# Shaping a nanobody against RsfS

The target is RsfS, a bacterial ribosomal silencing factor that keeps the two ribosomal subunits from joining. Its binding site is a face of beta sheet bordered by loops and a helical stretch.

Target sequence: MYVIMTSRTLARKLAKVIVDHKGQDIVVLDFRKHSGFTDFFVICSGTSDRHVKAITDALDEELIKLKEKPIGREGYSLGHWSVLDYGNVVVHIFHALERKYYRLDQLWYDIPRISFKDITV

Starting nanobody: QVQLQESGGGLVMTGGSLRLSCAVSGRTFSIKTVAWFRQAPGKEREFVSGMILMLGPRYSADSVKDRFTISRDKTKNTVYLQMNSLKPEDTAVYYCAAARGYLVDSIYDESKYDYWGQGTQVTVSS

The predicted pose of the binder on its target:
Amino acid sequence: MYVIMTSRTLARKLAKVIVDHKGQDIVVLDFRKHSGFTDFFVICSGTSDRHVKAITDALDEELIKLKEKPIGREGYSLGHWSVLDYGNVVVHIFHALERKYYRLDQLWYDIPRISFKDITV
Amino acid sequence: QVQLQESGGGLVMTGGSLRLSCAVSGRTFSIKTVAWFRQAPGKEREFVSGMILMLGPRYSADSVKDRFTISRDKTKNTVYLQMNSLKPEDTAVYYCAAARGYLVDSIYDESKYDYWGQGTQVTVSS
Repeated sequence: MYVIMTSRTLARKLAKVIVDHKGQDIVVLDFRKHSGFTDFFVICSGTSDRHVKAITDALDEELIKLKEKPIGREGYSLGHWSVLDYGNVVVHIFHALERKYYRLDQLWYDIPRISFKDITV
Repeated sequence: QVQLQESGGGLVMTGGSLRLSCAVSGRTFSIKTVAWFRQAPGKEREFVSGMILMLGPRYSADSVKDRFTISRDKTKNTVYLQMNSLKPEDTAVYYCAAARGYLVDSIYDESKYDYWGQGTQVTVSS
């Protein structure tokens, strides 16, 4: 019997994949009370374009195992800003230098963050 | 289904300003990217300016980047194009377009846009 996976559970599983692949500055934003666009953003940085692509590949691999297919993908080839859109969860993987340019902390200062650090231990 | 309605076009003197509006209605929660395109008589439709709605970056064509500014009023589901220092070569029909995807690398590619407005005429006279 399959347990129905919530968007929160999916976001936390994807955050764990990012941790396991050395993604940096990982943030999970909880939009459930603020928008009809999505439930969660999962945001991280890679240290190089290759690292951004590697994190994206690891996430795709996990989602194949979970039978989840992205609604959309963008930015993989350049490795500057890779986006995996799964509807209720959207993953943003930035090259660390590009992330500073976008200033997302200022943009989303009032959006709650959720904890995932207990899954790294 | 999403509907886009442009407004704010018209006749303006060289050096003048206009602000175009794109009201987005319908299933607006599905829209991730909005952009302005324009088509002058006898020319191909070209990208003017665009933005990814949930994120900060804005994109503009080189020919307008110092003169045109895209912005958004989140409470009204409206995207604006502020056009300053207008030139006769800015004369065109301006279209608002919207996409369901986050068009990070492809924001300038009109083939990626799912919904289009009917256009508003901008005419810049000498």

All structures and outcomes here are model predictions, plausible but untested by experiment. Residues are numbered sequentially along each chain, without antibody numbering. Each round makes swaps in the template, the best binder so far, and is judged against it.

## CDR3 and the sheet

Problem 1. Binder Y102 rests on target V83, D85, V90 and H92, while binder V104 touches target W81 and hydrogen-bonds to E74 through the backbone. What do Y102W and V104H do?

Solution. The design is predicted to bind much more tightly and becomes the template. W102 adds target F37, F41 and a hydrogen bond to D85. H104 adds packing on target E74 and V83 and bonds to W81's backbone. Both rings probably help by covering more surface while offering a polar nitrogen.

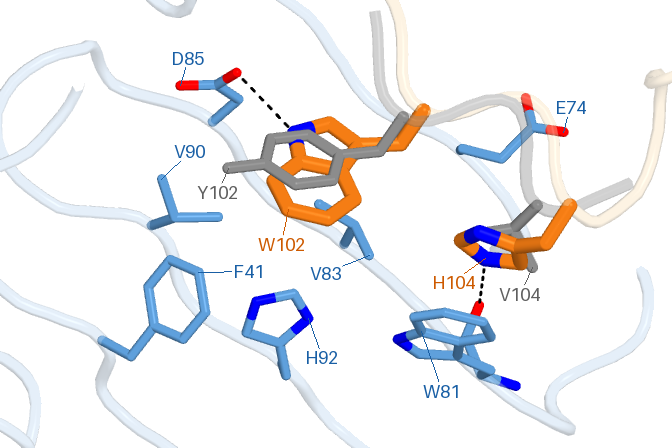
Y102W and V104H near target F41, E74, W81, V83, D85, V90 and H92, with old side chains gray, new ones orange and target residues blue. In every panel, a dashed line is a polar contact in that particular model; only those that persist from model to model count as bonds in the text.

Problem 2. Binder M54 nestles against target F31, F37, F41 and W108, and binder W102 spans the sheet. How do M54W and W102G fare?

Solution. A much weaker binder is expected. W54 trades target F31 and F37 for W81 and H92, while G102 merely grazes E74. Stripping the large ring from the sheet is the likely main cost.

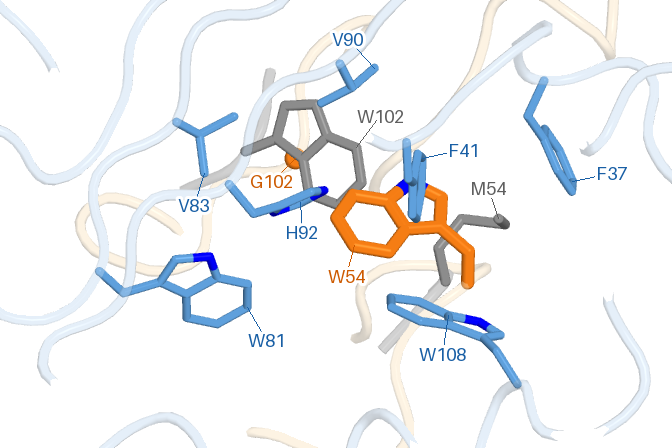
M54W and W102G beside target F37, F41, W81, V83, V90, H92 and W108.

Problem 3. Binder W102 bonds to target D85, and binder H104 to the backbone of target W81. What follows from W102F and H104I?

Solution. Predicted binding is far weaker. I104 packs much as histidine did, but F102 loses target F37 and H92. Neither side chain can hydrogen-bond, suggesting that hydrophobic contact alone is insufficient.

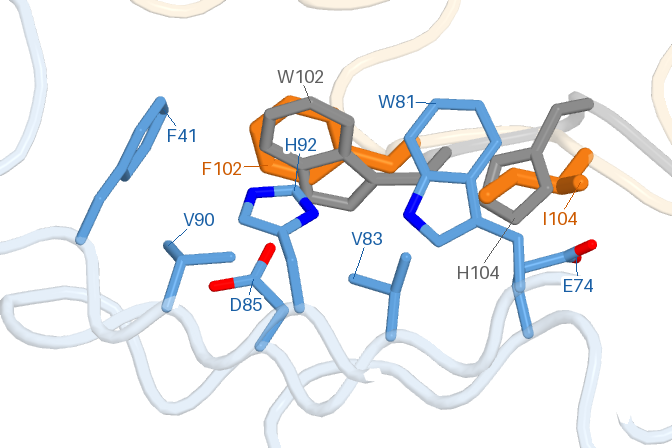
W102F and H104I among target F41, E74, W81, V83, D85, V90 and H92.

Problem 4. Binder H104 lies against target E74, W81 and V83. What does H104N alone do?

Solution. It is predicted to bind more weakly. N104 keeps the bond to target W81 but loses V83 and the backbone bond to E74. The ring's shape apparently matters alongside its polarity.

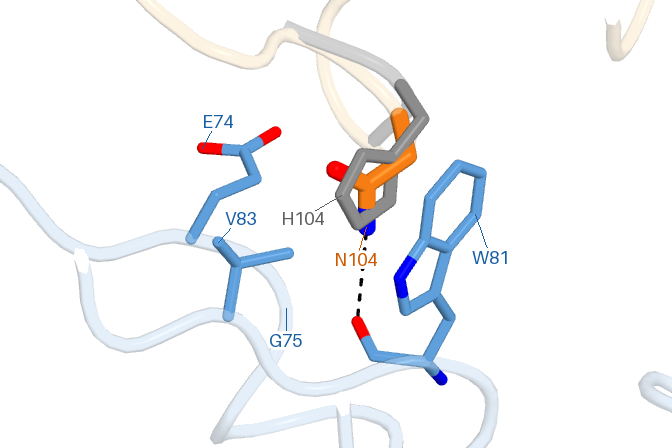
H104N with target E74, G75, W81 and V83.

Problem 5. Next to binder H104 and its contacts with target E74, W81 and V83, binder D105 touches target G75 and L78 and makes a backbone bond to E74. What about H104K with D105V?

Solution. This is expected to be a much weaker binder. The model cannot place it reliably, so no contacts are available to explain why.

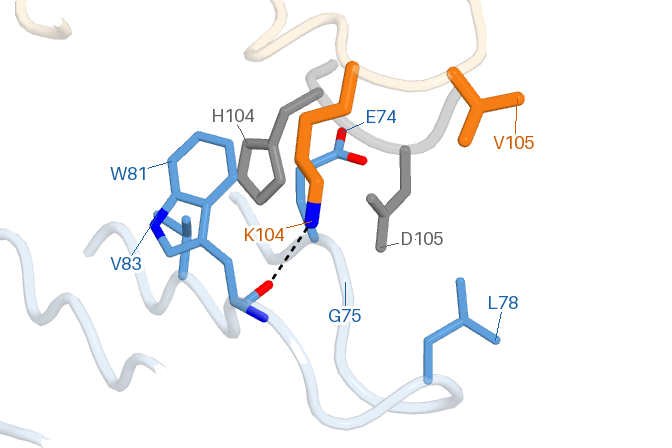
H104K and D105V near target E74, G75, L78, W81 and V83.

## CDR2 and the aromatic patch

Problem 6. Binder M54 contacts target F31, F37, F41 and W108, and binder S106 hydrogen-bonds to target E74. What do M54L and S106N change?

Solution. The pair is predicted to bind more weakly. N106 preserves the bonds, but binder D105 sits close to the like-charged target E74. L54 gains a backbone bond to target W108 yet stops packing on it and on F31. Branched leucine may lack methionine's reach.

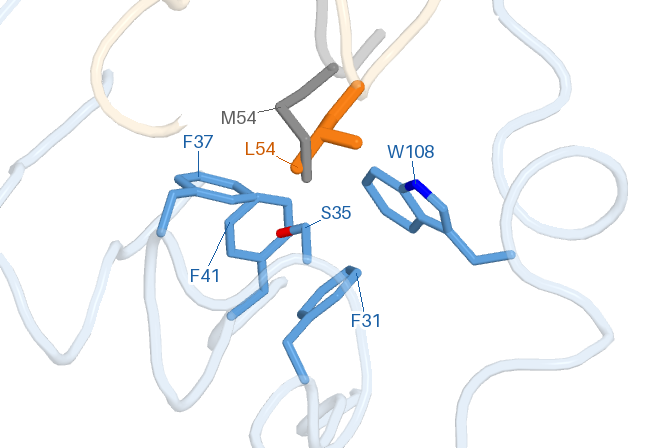
M54L beside target F31, S35, F37, F41 and W108.

Problem 7. Binder L55 leans on target W81. What is the effect of L55A?

Solution. The result is expected to be a stronger binder, and it becomes the template. A55 still touches target W81. Binder M54 gains a backbone bond to target W108, and binder G56 one to target Y102. Less bulk probably lets the loop settle against the target.

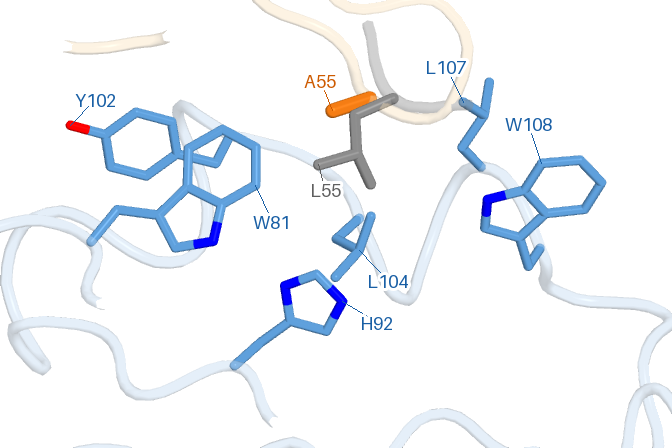
L55A among target W81, H92, Y102, L104, L107 and W108.

Problem 8. Binder F29, in CDR1, touches target F37, and binder P57 touches target Y101 and Y102. How do F29T and P57A fare?

Solution. Tighter binding is predicted, and both swaps carry forward. T29 adds target G36, A57 exchanges target Y101 for W81, and binder Y59 bonds to target Y102. Backbone bonds from binder G56 and H104 are lost. Smaller residues may seat the loops better, though neither swap can be credited separately.

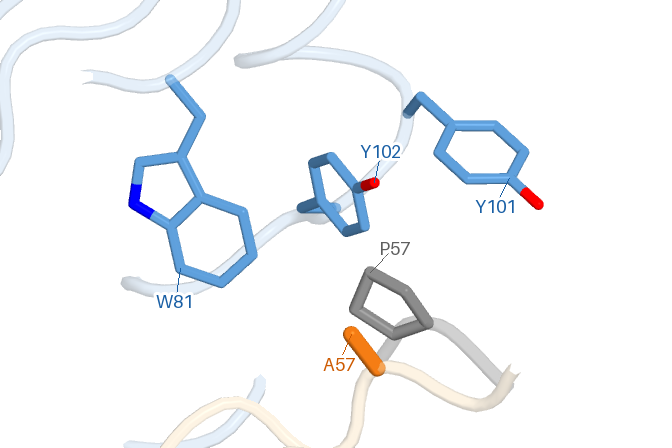
P57A with target W81, Y101 and Y102.

## The edges of the site

Problem 9. Binder L103 only brushes target E74, whereas binder S106 bonds to it through both backbone and side chain. What do L103V and S106L do?

Solution. The design is predicted to bind far more weakly. V103 remains marginal, L106 loses both bonds, and binder D105 again nears target E74's charge. Replacing a hydroxyl with hydrocarbon beside this acid is the likelier cause.

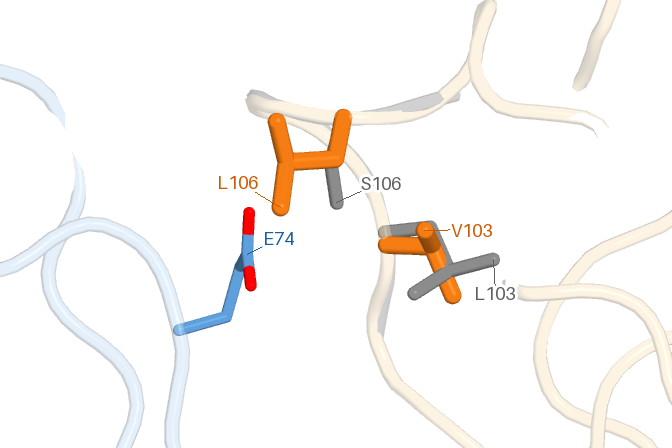
S106L and L103V beside target E74.

Problem 10. Binder G56 grazes target L107, and binder L103 grazes target E74. What comes of G56A and L103Y?

Solution. Predicted binding is essentially unchanged, so the template stays. A56 rests on target L107, while Y103 still makes little contact. Both positions seem to tolerate these swaps without profiting.

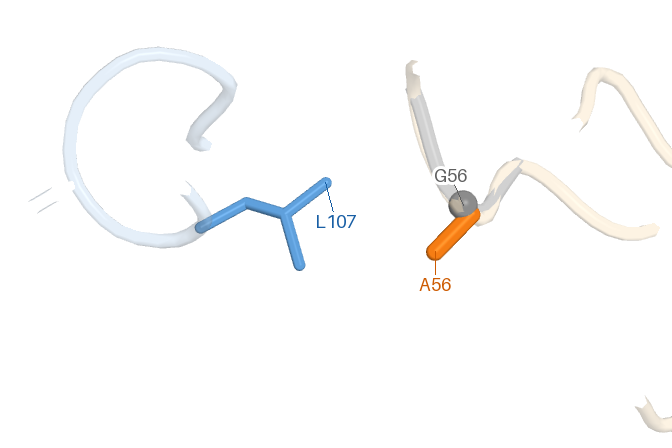
G56A next to target L107.

Problem 11. Binder M54 sits among target F31, F37, F41 and W108, and binder A55 touches target W81. What happens with M54E and A55L?

Solution. Expect a weaker binder. E54 keeps only target F37, and although L55 adds target L104 and W108, binder K32 loses its salt bridge to target D85. A charge probably suits the aromatic patch poorly, and leucine was already the less favored choice at 55.

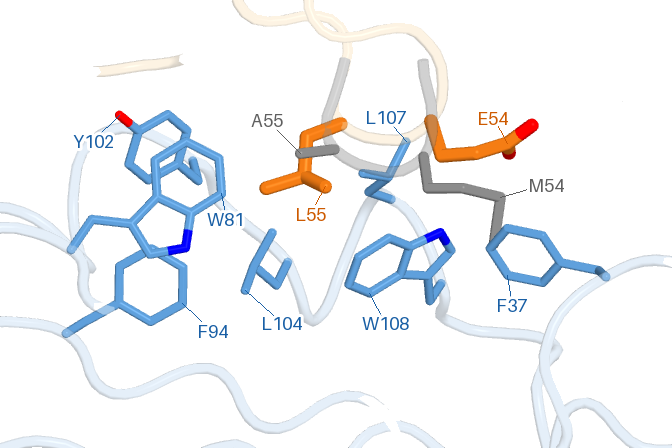
M54E and A55L among target F37, W81, F94, Y102, L104, L107 and W108.

Problem 12. Binder Y59 bonds to target Y102, and binder D105 lies on target G75 and L78. How do Y59R and D105G fare?

Solution. They are predicted to make a much weaker binder. R59 finds no stable partner, and G105 keeps only the backbone bond to target E74. Losing support on both flanks may explain the drop.

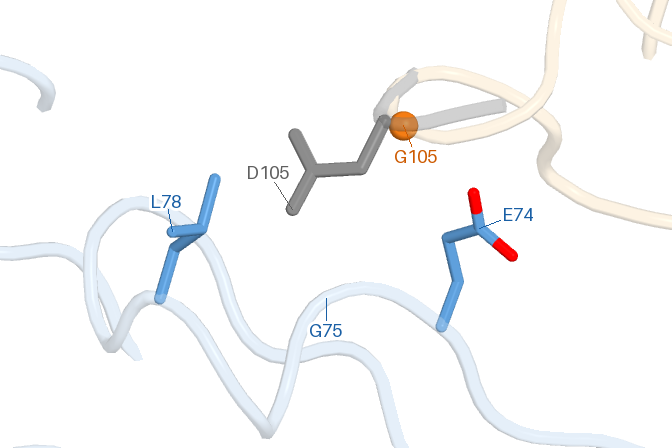
D105G with target E74, G75 and L78.

## The sheet and its surrounding loops

Problem 13. Binder W102 covers target F41, W81, V83, D85, V90 and H92. What does W102Y alone do?

Solution. The model predicts weaker binding. Tyrosine keeps only target V83, V90 and H92, with no bond to D85. This lone swap points to the value of tryptophan's broad ring and its NH donor.

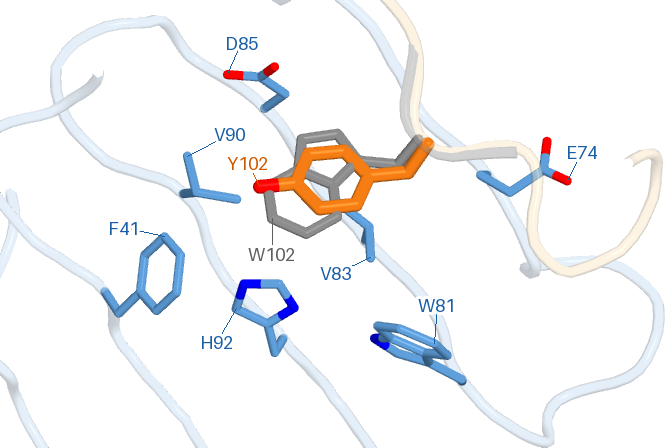
W102Y near target F41, E74, W81, V83, D85, V90 and H92.

Problem 14. Binder I52 now barely reaches target W81, and binder G56 barely reaches target L107. What do I52S and G56P do?

Solution. A far weaker binder is expected. S52 has no lasting contact, and P56 only skims the target's helix. Binder K32 gains contacts, but binder A55 leaves target W81 and binder Y59 loses its bond. Rigid proline, or the loss of isoleucine's support, may distort CDR2.

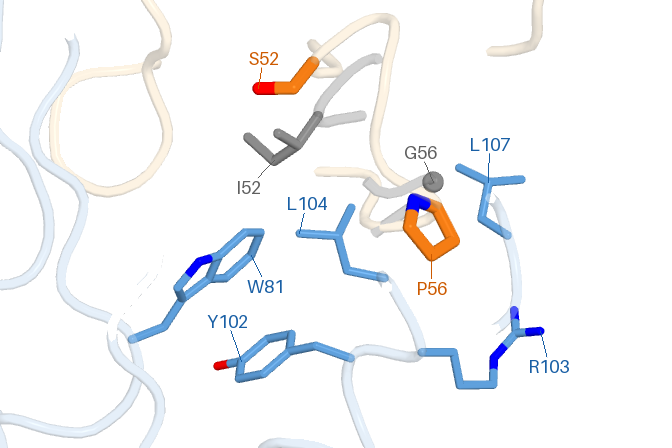
G56P and I52S beside target W81, Y102, R103, L104 and L107.

Problem 15. Binder T29 touches target G36 and F37, and binder H104 touches target E74, W81 and V83. What about T29S and H104T?

Solution. This design is predicted to bind much more weakly. S29 loses target G36. T104 still bonds to target W81's backbone but loses E74 and V83. As with asparagine, that bond seems insufficient without the ring.

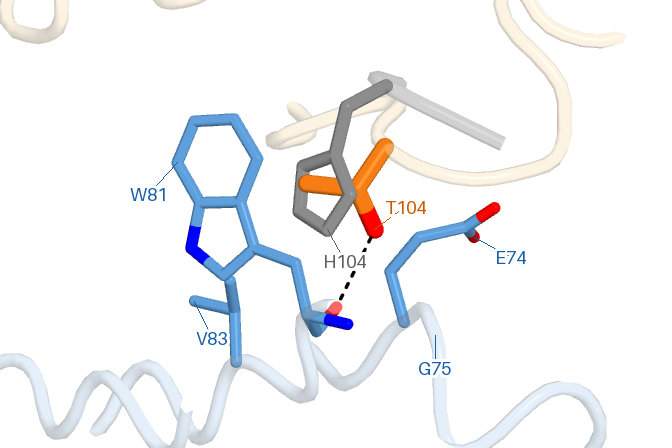
H104T with target E74, G75, W81 and V83.

## What RsfS wants from a binder

The best design comes from round 8 and carries F29T, L55A, P57A, Y102W and V104H. It has a confidently modelled interface and is expected to be a much stronger binder than the starting nanobody.

Final sequence: QVQLQESGGGLVMTGGSLRLSCAVSGRTTSIKTVAWFRQAPGKEREFVSGMILMAGARYSADSVKDRFTISRDKTKNTVYLQMNSLKPEDTAVYYCAAARGWLHDSIYDESKYDYWGQGTQVTVSS

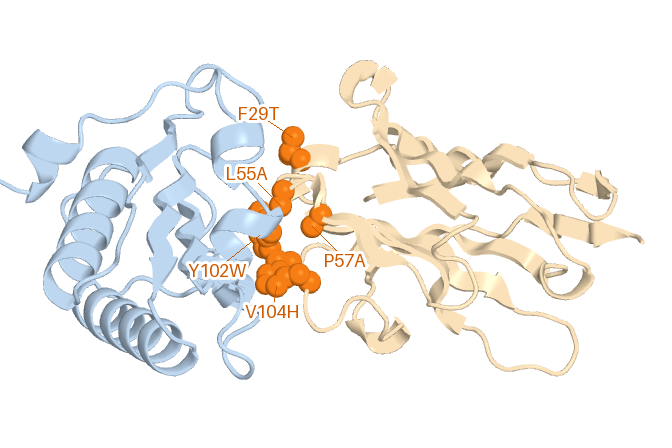
The final complex, with the target pale blue, the binder pale orange and side chains that differ from the start as orange spheres.

On the sheet, the predictions favor rings that both pack and hydrogen-bond: binder W102 reaching target D85, and binder H104 against target W81. They favor flexible, nonpolar binder M54 in the aromatic patch, with small residues at binder 55 and, as a pair, 29 and 57. At the edges, the best design keeps binder D105 and S106 on target E74, binder Y59 on target Y102, and binder K32 paired with target D85.

The predictions argue against shrinking binder 102 or 104. Less certainly, because these swaps came in pairs, they also discourage a charge at binder 54, proline at 56, and replacing D105 or S106 with nonpolar residues.